# Fitting a minibinder to a hemerythrin-like protein

A proline sits near the start of one of this target's helices, its ring exposed beside a glycine. It marks one side of the binding site, and a helix bearing histidines, nonpolar residues and an arginine forms the other. The target is a bacterial hemerythrin-like domain-containing protein, and the binder is a 66-residue miniprotein.

Target sequence: MAVRDPIALLMKEHEDALLKLQQLKKAAAELKKKGYSERAFKSLLKAVEYVDQEVRHHNRHEEDALFPIVERYVDGPTTVLRDDHARMAKIYRKLNYSIKALRDNTDDRIARLELCDSAEEIVQLMVNHIHKENHILFPMIQRFCTKEELREVARKLL

Starting binder: SKLFDNLLVLLMTTPAGEIDVDKLVADIKEVGKSSPEAKEWLVDAAEYALSTNEENLESFKEKIKQ

Co-folded model of the target and the binder:
Amino acid sequence: MAVRDPIALLMKEHEDALLKLQQLKKAAAELKKKGYSERAFKSLLKAVEYVDQEVRHHNRHEEDALFPIVERYVDGPTTVLRDDHARMAKIYRKLNYSIKALRDNTDDRIARLELCDSAEEIVQLMVNHIHKENHILFPMIQRFCTKEELREVARKLL
Amino acid sequence: SKLFDNLLVLLMTTPAGEIDVDKLVADIKEVGKSSPEAKEWLVDAAEYALSTNEENLESFKEKIKQ
Repeated sequence: MAVRDPIALLMKEHEDALLKLQQLKKAAAELKKKGYSERAFKSLLKAVEYVDQEVRHHNRHEEDALFPIVERYVDGPTTVLRDDHARMAKIYRKLNYSIKALRDNTDDRIARLELCDSAEEIVQLMVNHIHKENHILFPMIQRFCTKEELREVARKLL
Repeated sequence: SKLFDNLLVLLMTTPAGEIDVDKLVADIKEVGKSSPEAKEWLVDAAEYALSTNEENLESFKEKIKQ
């Protein structure tokens, strides 16, 4: 089944990501304030797994399918957004390193605090990024891109 | 246009409290001389970008009408 509205699809993926980022923020706050708990750590891991699998795939789709179309019309905005994606990947690697350290020793206070700091950092970055796309980039695309260009994007999102 | 592109980058990268509202209004109106449609879109984007600073948002809404 072909994607009929590629912007609506991407915005739905943003809604799902925002829910997981709320979960990540809550779990990180608990770990920071109350110390290690298996429940909070497992909740954090589920949210980070979502980011690794779904948000990385979402970002690649934007860079491969959407941004090249936008770059036919404007210079600069997609550079900002590509930089956001690169920063996400860097923070994600820090998250994974801290996760491995804390899994190996749940009493490792440095790993726990670094994990919490990286989680707060990626939540802030992703929320701000999603809002820039929802409120600036996507409306611009819907206004300026042709229906054929949007169909091209939809085909590449499959 | 170069001005349109630069305004998009500004709205994506500048915190709401650091946006120079007078200059933003002037620049959006300049875009509007060539494209009323682009101006209307930039007004919506600017209101979003200013949404976390009530003082700057209200100043923008007042001044863009002038």

The binder's helix 1 lies across that proline, the target's Pro77, while its helix 3 faces the target's stretch from His131 to Arg143. Every residue named here with a number above 66 belongs to the target, and the rest belong to the binder. Each design is compared with the template, meaning the best design so far. All structures and all effects on binding come from computer prediction, and none is measured.

## Helix 1 and the patch around Pro77

Serine in place of Asp5 is likely a wash. The aspartate rests against the target's Val74 and Asp75 and hydrogen-bonds to the backbone of Asp75. Serine gives up the snug fit but keeps the hydrogen bond, which suggests that a short polar side chain is enough here. The template keeps Asp5.

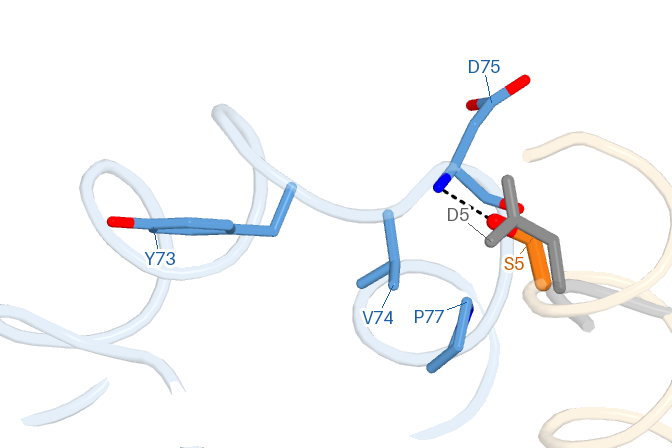
Serine in place of Asp5 near the target's Val74 and Asp75, with the old side chain in gray, the new one in orange and target residues in blue. These views use one predicted model apiece and draw its polar contacts as dashes; the text counts only contacts that most of the models share.

With proline in place of Leu11 and isoleucine in place of Met12, predicted binding worsens sharply. Leu11 only grazes the target's Ile136, but Met12 reaches Pro77, Val80, Lys132 and Ile136, spanning both target helices. The variant cannot be placed reliably on the target, so its contacts are unknown. Proline tends to break helices, and isoleucine lacks methionine's reach, so either could be responsible.

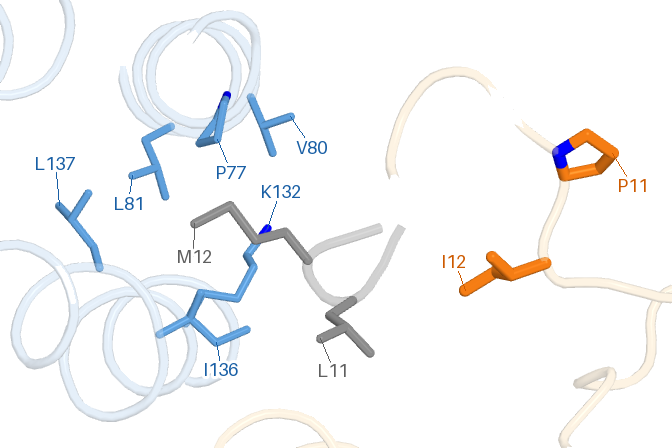
Proline in place of Leu11 and isoleucine in place of Met12, laid onto the template's pose near the target's Pro77, Val80 and Ile136.

Alanine in place of Val9 makes a modelled interaction weaker than the template's. Valine covers the target's Gly76 and Pro77, whereas alanine reaches only the glycine. Leaving part of the proline's nonpolar ring uncovered is a plausible cost. The binder's Asp5 also ends up near the like charge of Asp75.

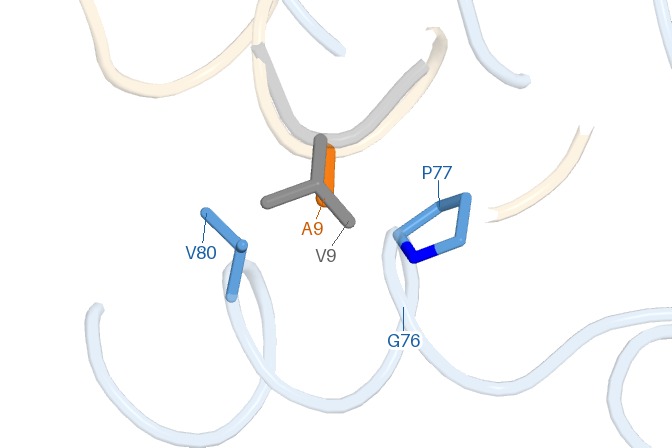
Alanine in place of Val9, beside the target's Gly76, Pro77 and Val80.

## The surface around Ile136

With alanine in place of Glu37 and phenylalanine in place of Tyr48, expected binding stays put. The glutamate lies against the target's Arg143, which alanine only brushes. Phenylalanine keeps tyrosine's contacts with His131 and His135 and adds Ile136. Neither the acid nor the hydroxyl seems essential, although a loss and a gain could be cancelling. Neither replacement is kept.

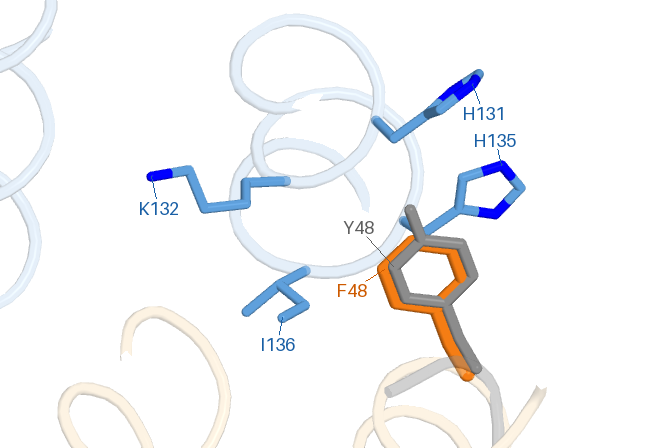
Phenylalanine in place of Tyr48, near the target's His131, His135 and Ile136.

The binder bearing tryptophan in place of Met12 is predicted to engage the target far less tightly than the template does. Tryptophan retains all of methionine's partners and also reaches the target's Leu81, so the contacts alone do not explain the drop. Perhaps the space between the target's helices suits a slender, flexible chain better than a rigid double ring.

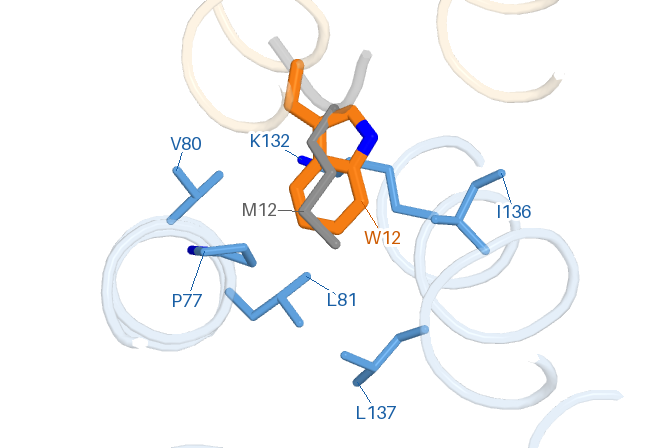
Tryptophan in place of Met12, among the target's Pro77, Val80, Leu81, Lys132 and Ile136.

Methionine in place of Leu8 is likely an improvement. Leucine contacts the target's Pro77, and the longer, unbranched methionine holds that contact while extending to Met140 on the other helix. Elsewhere, the binder's Val9 picks up Val80, Trp41 meets Phe144, and Glu40 forms a salt bridge with Arg143. The extra reach may help both binder helices settle. This design becomes the template.

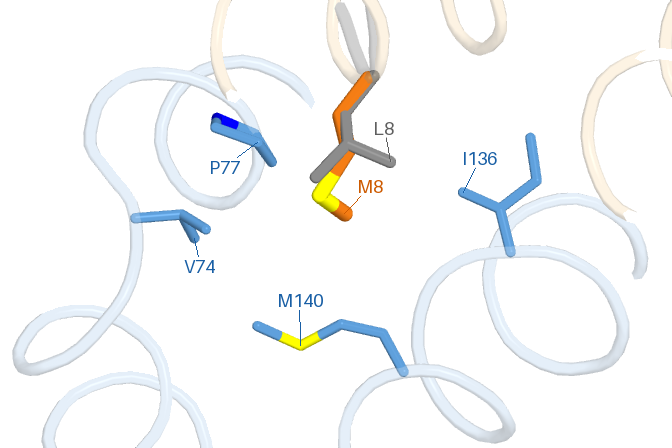
Methionine in place of Leu8, near the target's Val74, Pro77, Ile136 and Met140.

## The polar rim and its neighbors

For alanine in place of Glu47, the prediction is that binding holds. Neither side chain makes lasting contact with the target, so this helix 3 position has little to lose or gain at the interface. The template keeps its glutamate.

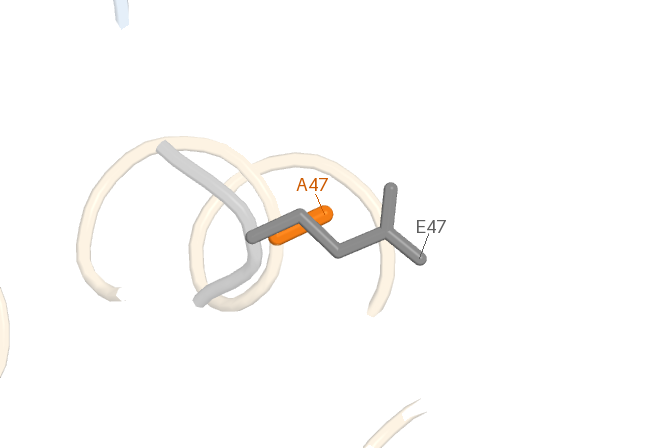
Alanine in place of Glu47, with no target residue close enough to draw.

Glutamine in place of Glu37 leaves the modelled interaction about as strong as the template's. Both side chains lie along the target's Arg143 and Phe144. Since glutamine has nearly the same shape without the charge, attraction to the arginine appears to count for little at this position. Glu37 stays for now.

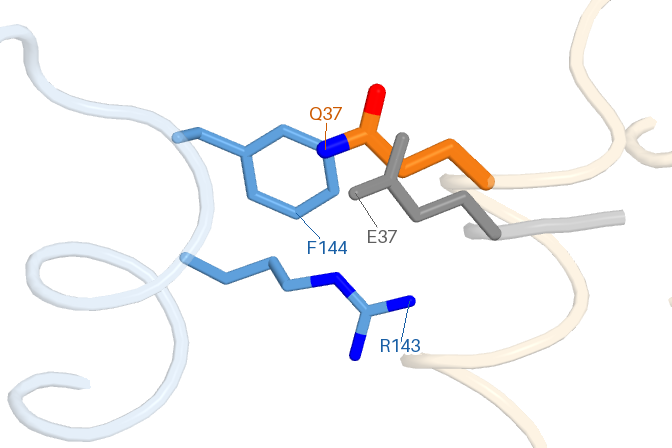
Glutamine in place of Glu37, beside the target's Arg143 and Phe144.

With glutamine in place of Val9 and tyrosine in place of Glu40, expected binding goes down steeply. Glutamine still meets the target's Gly76 and Val80 but loses Pro77, as alanine did. Tyrosine gives up the salt bridge to Arg143 and finds no stable partner. Each binder helix thus loses a chemically well-matched contact, and the blame cannot be divided between them.

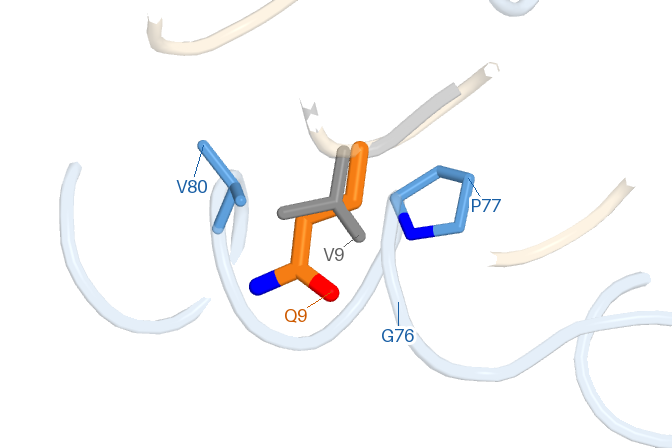
Glutamine in place of Val9, near the target's Gly76, Pro77 and Val80.

The binder bearing glutamate in place of Asp5 is computed to hold the target less tightly than the template does. The longer side chain keeps the target's Val74, trades its close fit against Asp75 for Pro77, and hydrogen-bonds to the backbones of both Asp75 and Gly76. Over on helix 3, however, Glu40 loses its salt bridge and Tyr48 loses Ile136. Given that serine is tolerated, the added length may be nudging the binder out of position.

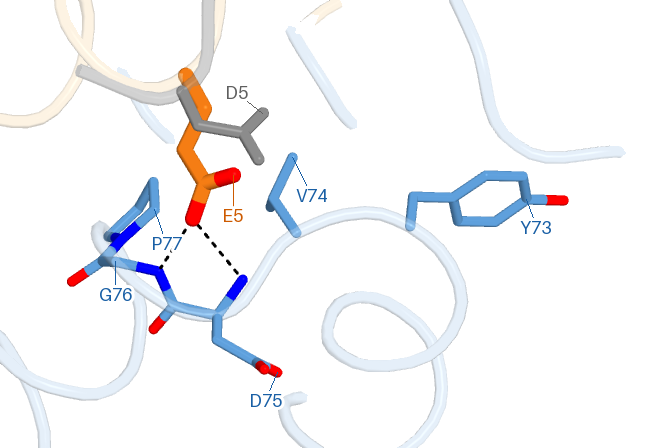
Glutamate in place of Asp5, near the target's Val74, Asp75, Gly76 and Pro77.

## Along the helix from His131 to Phe144

Phenylalanine in place of Leu11, together with alanine in place of Glu37, is likely a step forward. Phenylalanine only skims the target's Ile136, just as leucine does, and alanine loosens the contact with Arg143 and Phe144. The binder's Phe4 gains Met140, while Tyr48 loses His131. These contacts offer no clear explanation. The new ring might brace the binder's own fold, but it is never tested alone. Both replacements enter the template.

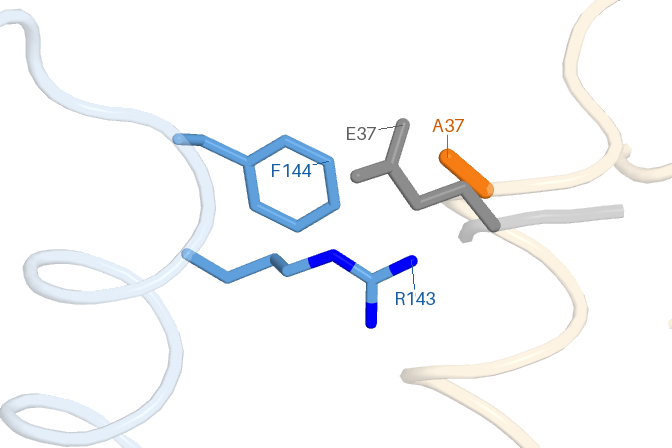
Alanine in place of Glu37, near the target's Arg143 and Phe144.

With glutamine in place of Ala37, predicted binding holds steady. Glutamine settles against the target's Phe144, which alanine only brushes, yet the closer contact brings no evident benefit. Position 37 looks permissive, which hints that Phe11 matters more in the preceding pair. The template keeps alanine.

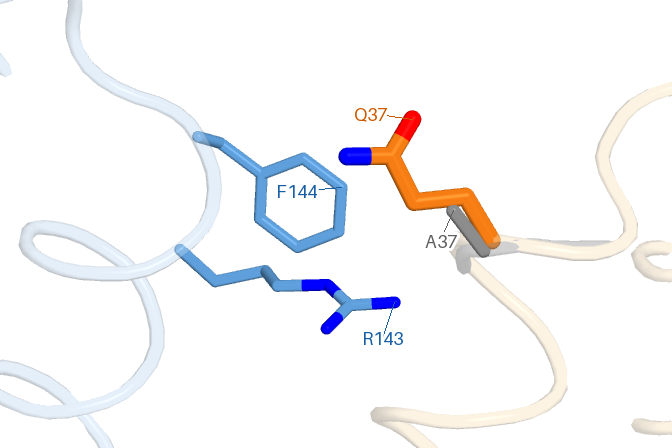
Glutamine in place of Ala37, near the target's Arg143 and Phe144.

Histidine in place of Tyr48 keeps the modelled interaction at roughly the template's strength. In this template, tyrosine leans on the target's His135 and Ile136. Histidine retains His135, lets go of Ile136, and both contacts and hydrogen-bonds to His131. It appears to be an even exchange of a nonpolar contact for a polar one, and Tyr48 stays.

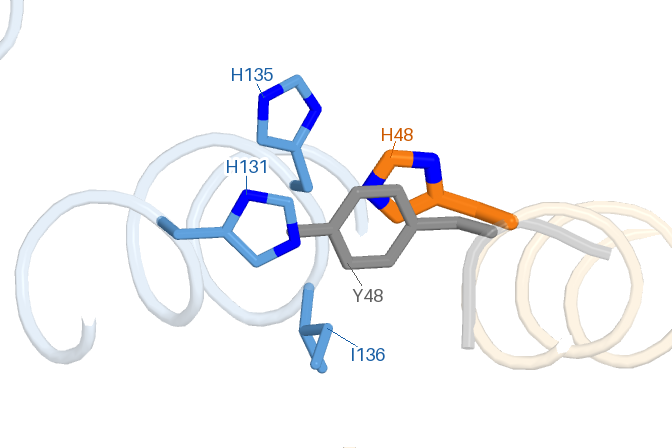
Histidine in place of Tyr48, beside the target's His131, His135 and Ile136.

## Around Met140 and Arg143

With isoleucine in place of Met8 and lysine in place of Val9, expected binding falls a long way. Methionine here reaches the target's Val74, Pro77, Leu137 and Met140, while the shorter, branched isoleucine keeps only Pro77 and Met140. Lysine retains Gly76 and Val80 but leaves Pro77, bringing a charge to a largely nonpolar patch. Either could hurt, though every replacement tried for Val9 loses the proline and appears in a design predicted to be weaker.

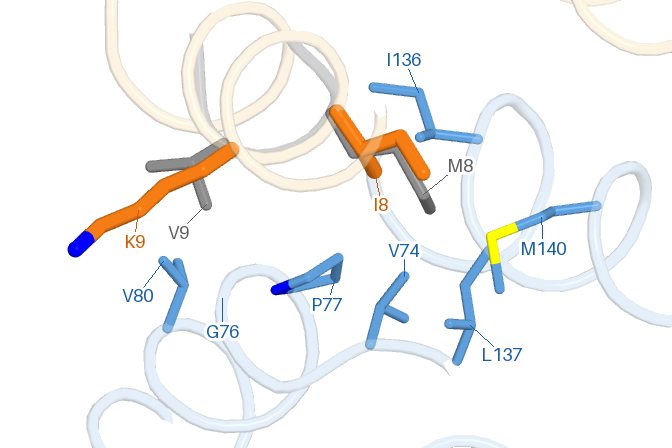
Isoleucine in place of Met8 and lysine in place of Val9, near the target's Val74, Gly76, Pro77, Val80, Leu137 and Met140.

The binder bearing valine in place of Glu40 is predicted to grip the target less tightly than the template does. Both side chains make only glancing contact with the target's Arg143 here, so the contacts say little about why. Glutamate can still attract the arginine from a distance, and it suits a helix better than valine does, so either property could be what is missed.

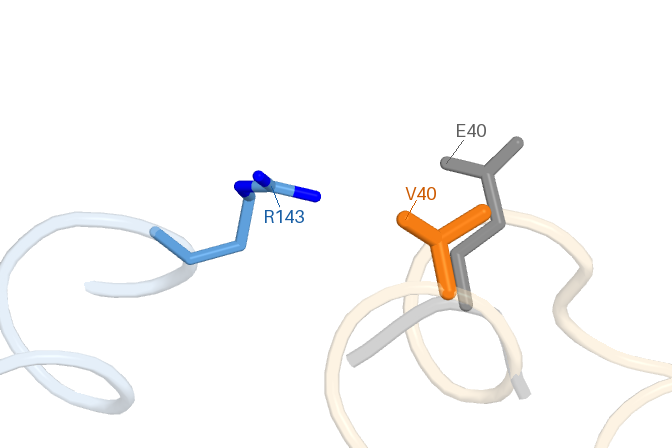
Valine in place of Glu40, near the target's Arg143.

Tyrosine in place of Trp41 is likely a gain. Tryptophan lies against the target's Ile136, Pro139, Met140, Arg143 and Phe144. Tyrosine keeps the contacts from Pro139 onward and meets Ile136 through a hydrogen bond to its backbone. A proline has no backbone NH to donate, so the helix around Pro139 may leave a carbonyl available to the tyrosine's hydroxyl. The binder's Ala37 also closes in on Phe144. This design becomes the template.

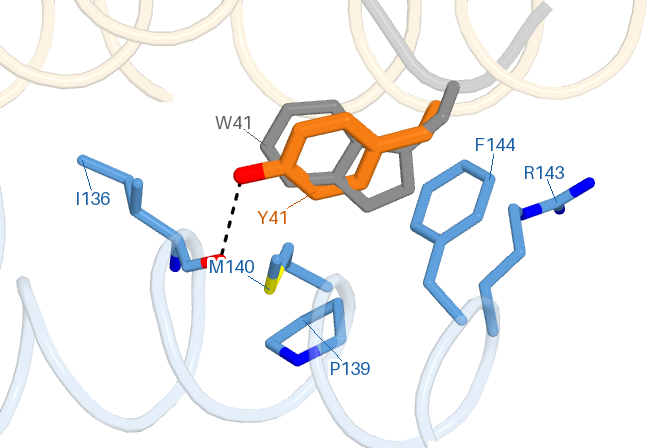
Tyrosine in place of Trp41, among the target's Ile136, Pro139, Met140, Arg143 and Phe144.

## What this target wants

The best design overall carries Met8, Phe11, Ala37 and Tyr41. It is predicted to bind far better than the starting binder, and its interface is modelled with confidence.

Final binder: SKLFDNLMVLFMTTPAGEIDVDKLVADIKEVGKSSPAAKEYLVDAAEYALSTNEENLESFKEKIKQ

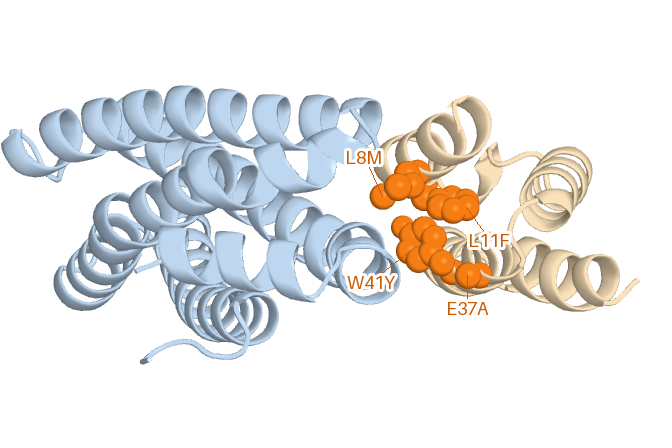
The whole final complex, with the target in pale blue, the binder in pale orange and the side chains that differ from the start as orange spheres.

On the binder's helix 1, the predictions favor long, flexible nonpolar side chains at positions 8 and 12, where methionines bridge the target's Pro77 to Met140 and Ile136, respectively. Position 9 does best with a compact nonpolar residue, valine, covering Gly76 and Pro77. Position 5 suits a short polar side chain that can hydrogen-bond to the backbone of Asp75. Phe4 and Thr13, never varied, flank this patch at the target's Val74 and Val80, and Phe11 rests against Ile136 in the final model, though its own contribution is uncertain.

On helix 3, the predictions favor tyrosine at position 41, with its ring against the target's Pro139 and Met140 and a hydrogen bond to the backbone of Ile136. They also favor glutamate at position 40, which pairs with Arg143 in the final model. Position 48 accepts each aromatic ring tried beside His135, and positions 37 and 47 appear forgiving.

The predictions argue against extra bulk at position 12, a longer acid at position 5, uncovering Pro77 at position 9 and removing the acid at position 40. Proline within helix 1 and branched replacements for either methionine are also suspect, although those appear only in paired changes.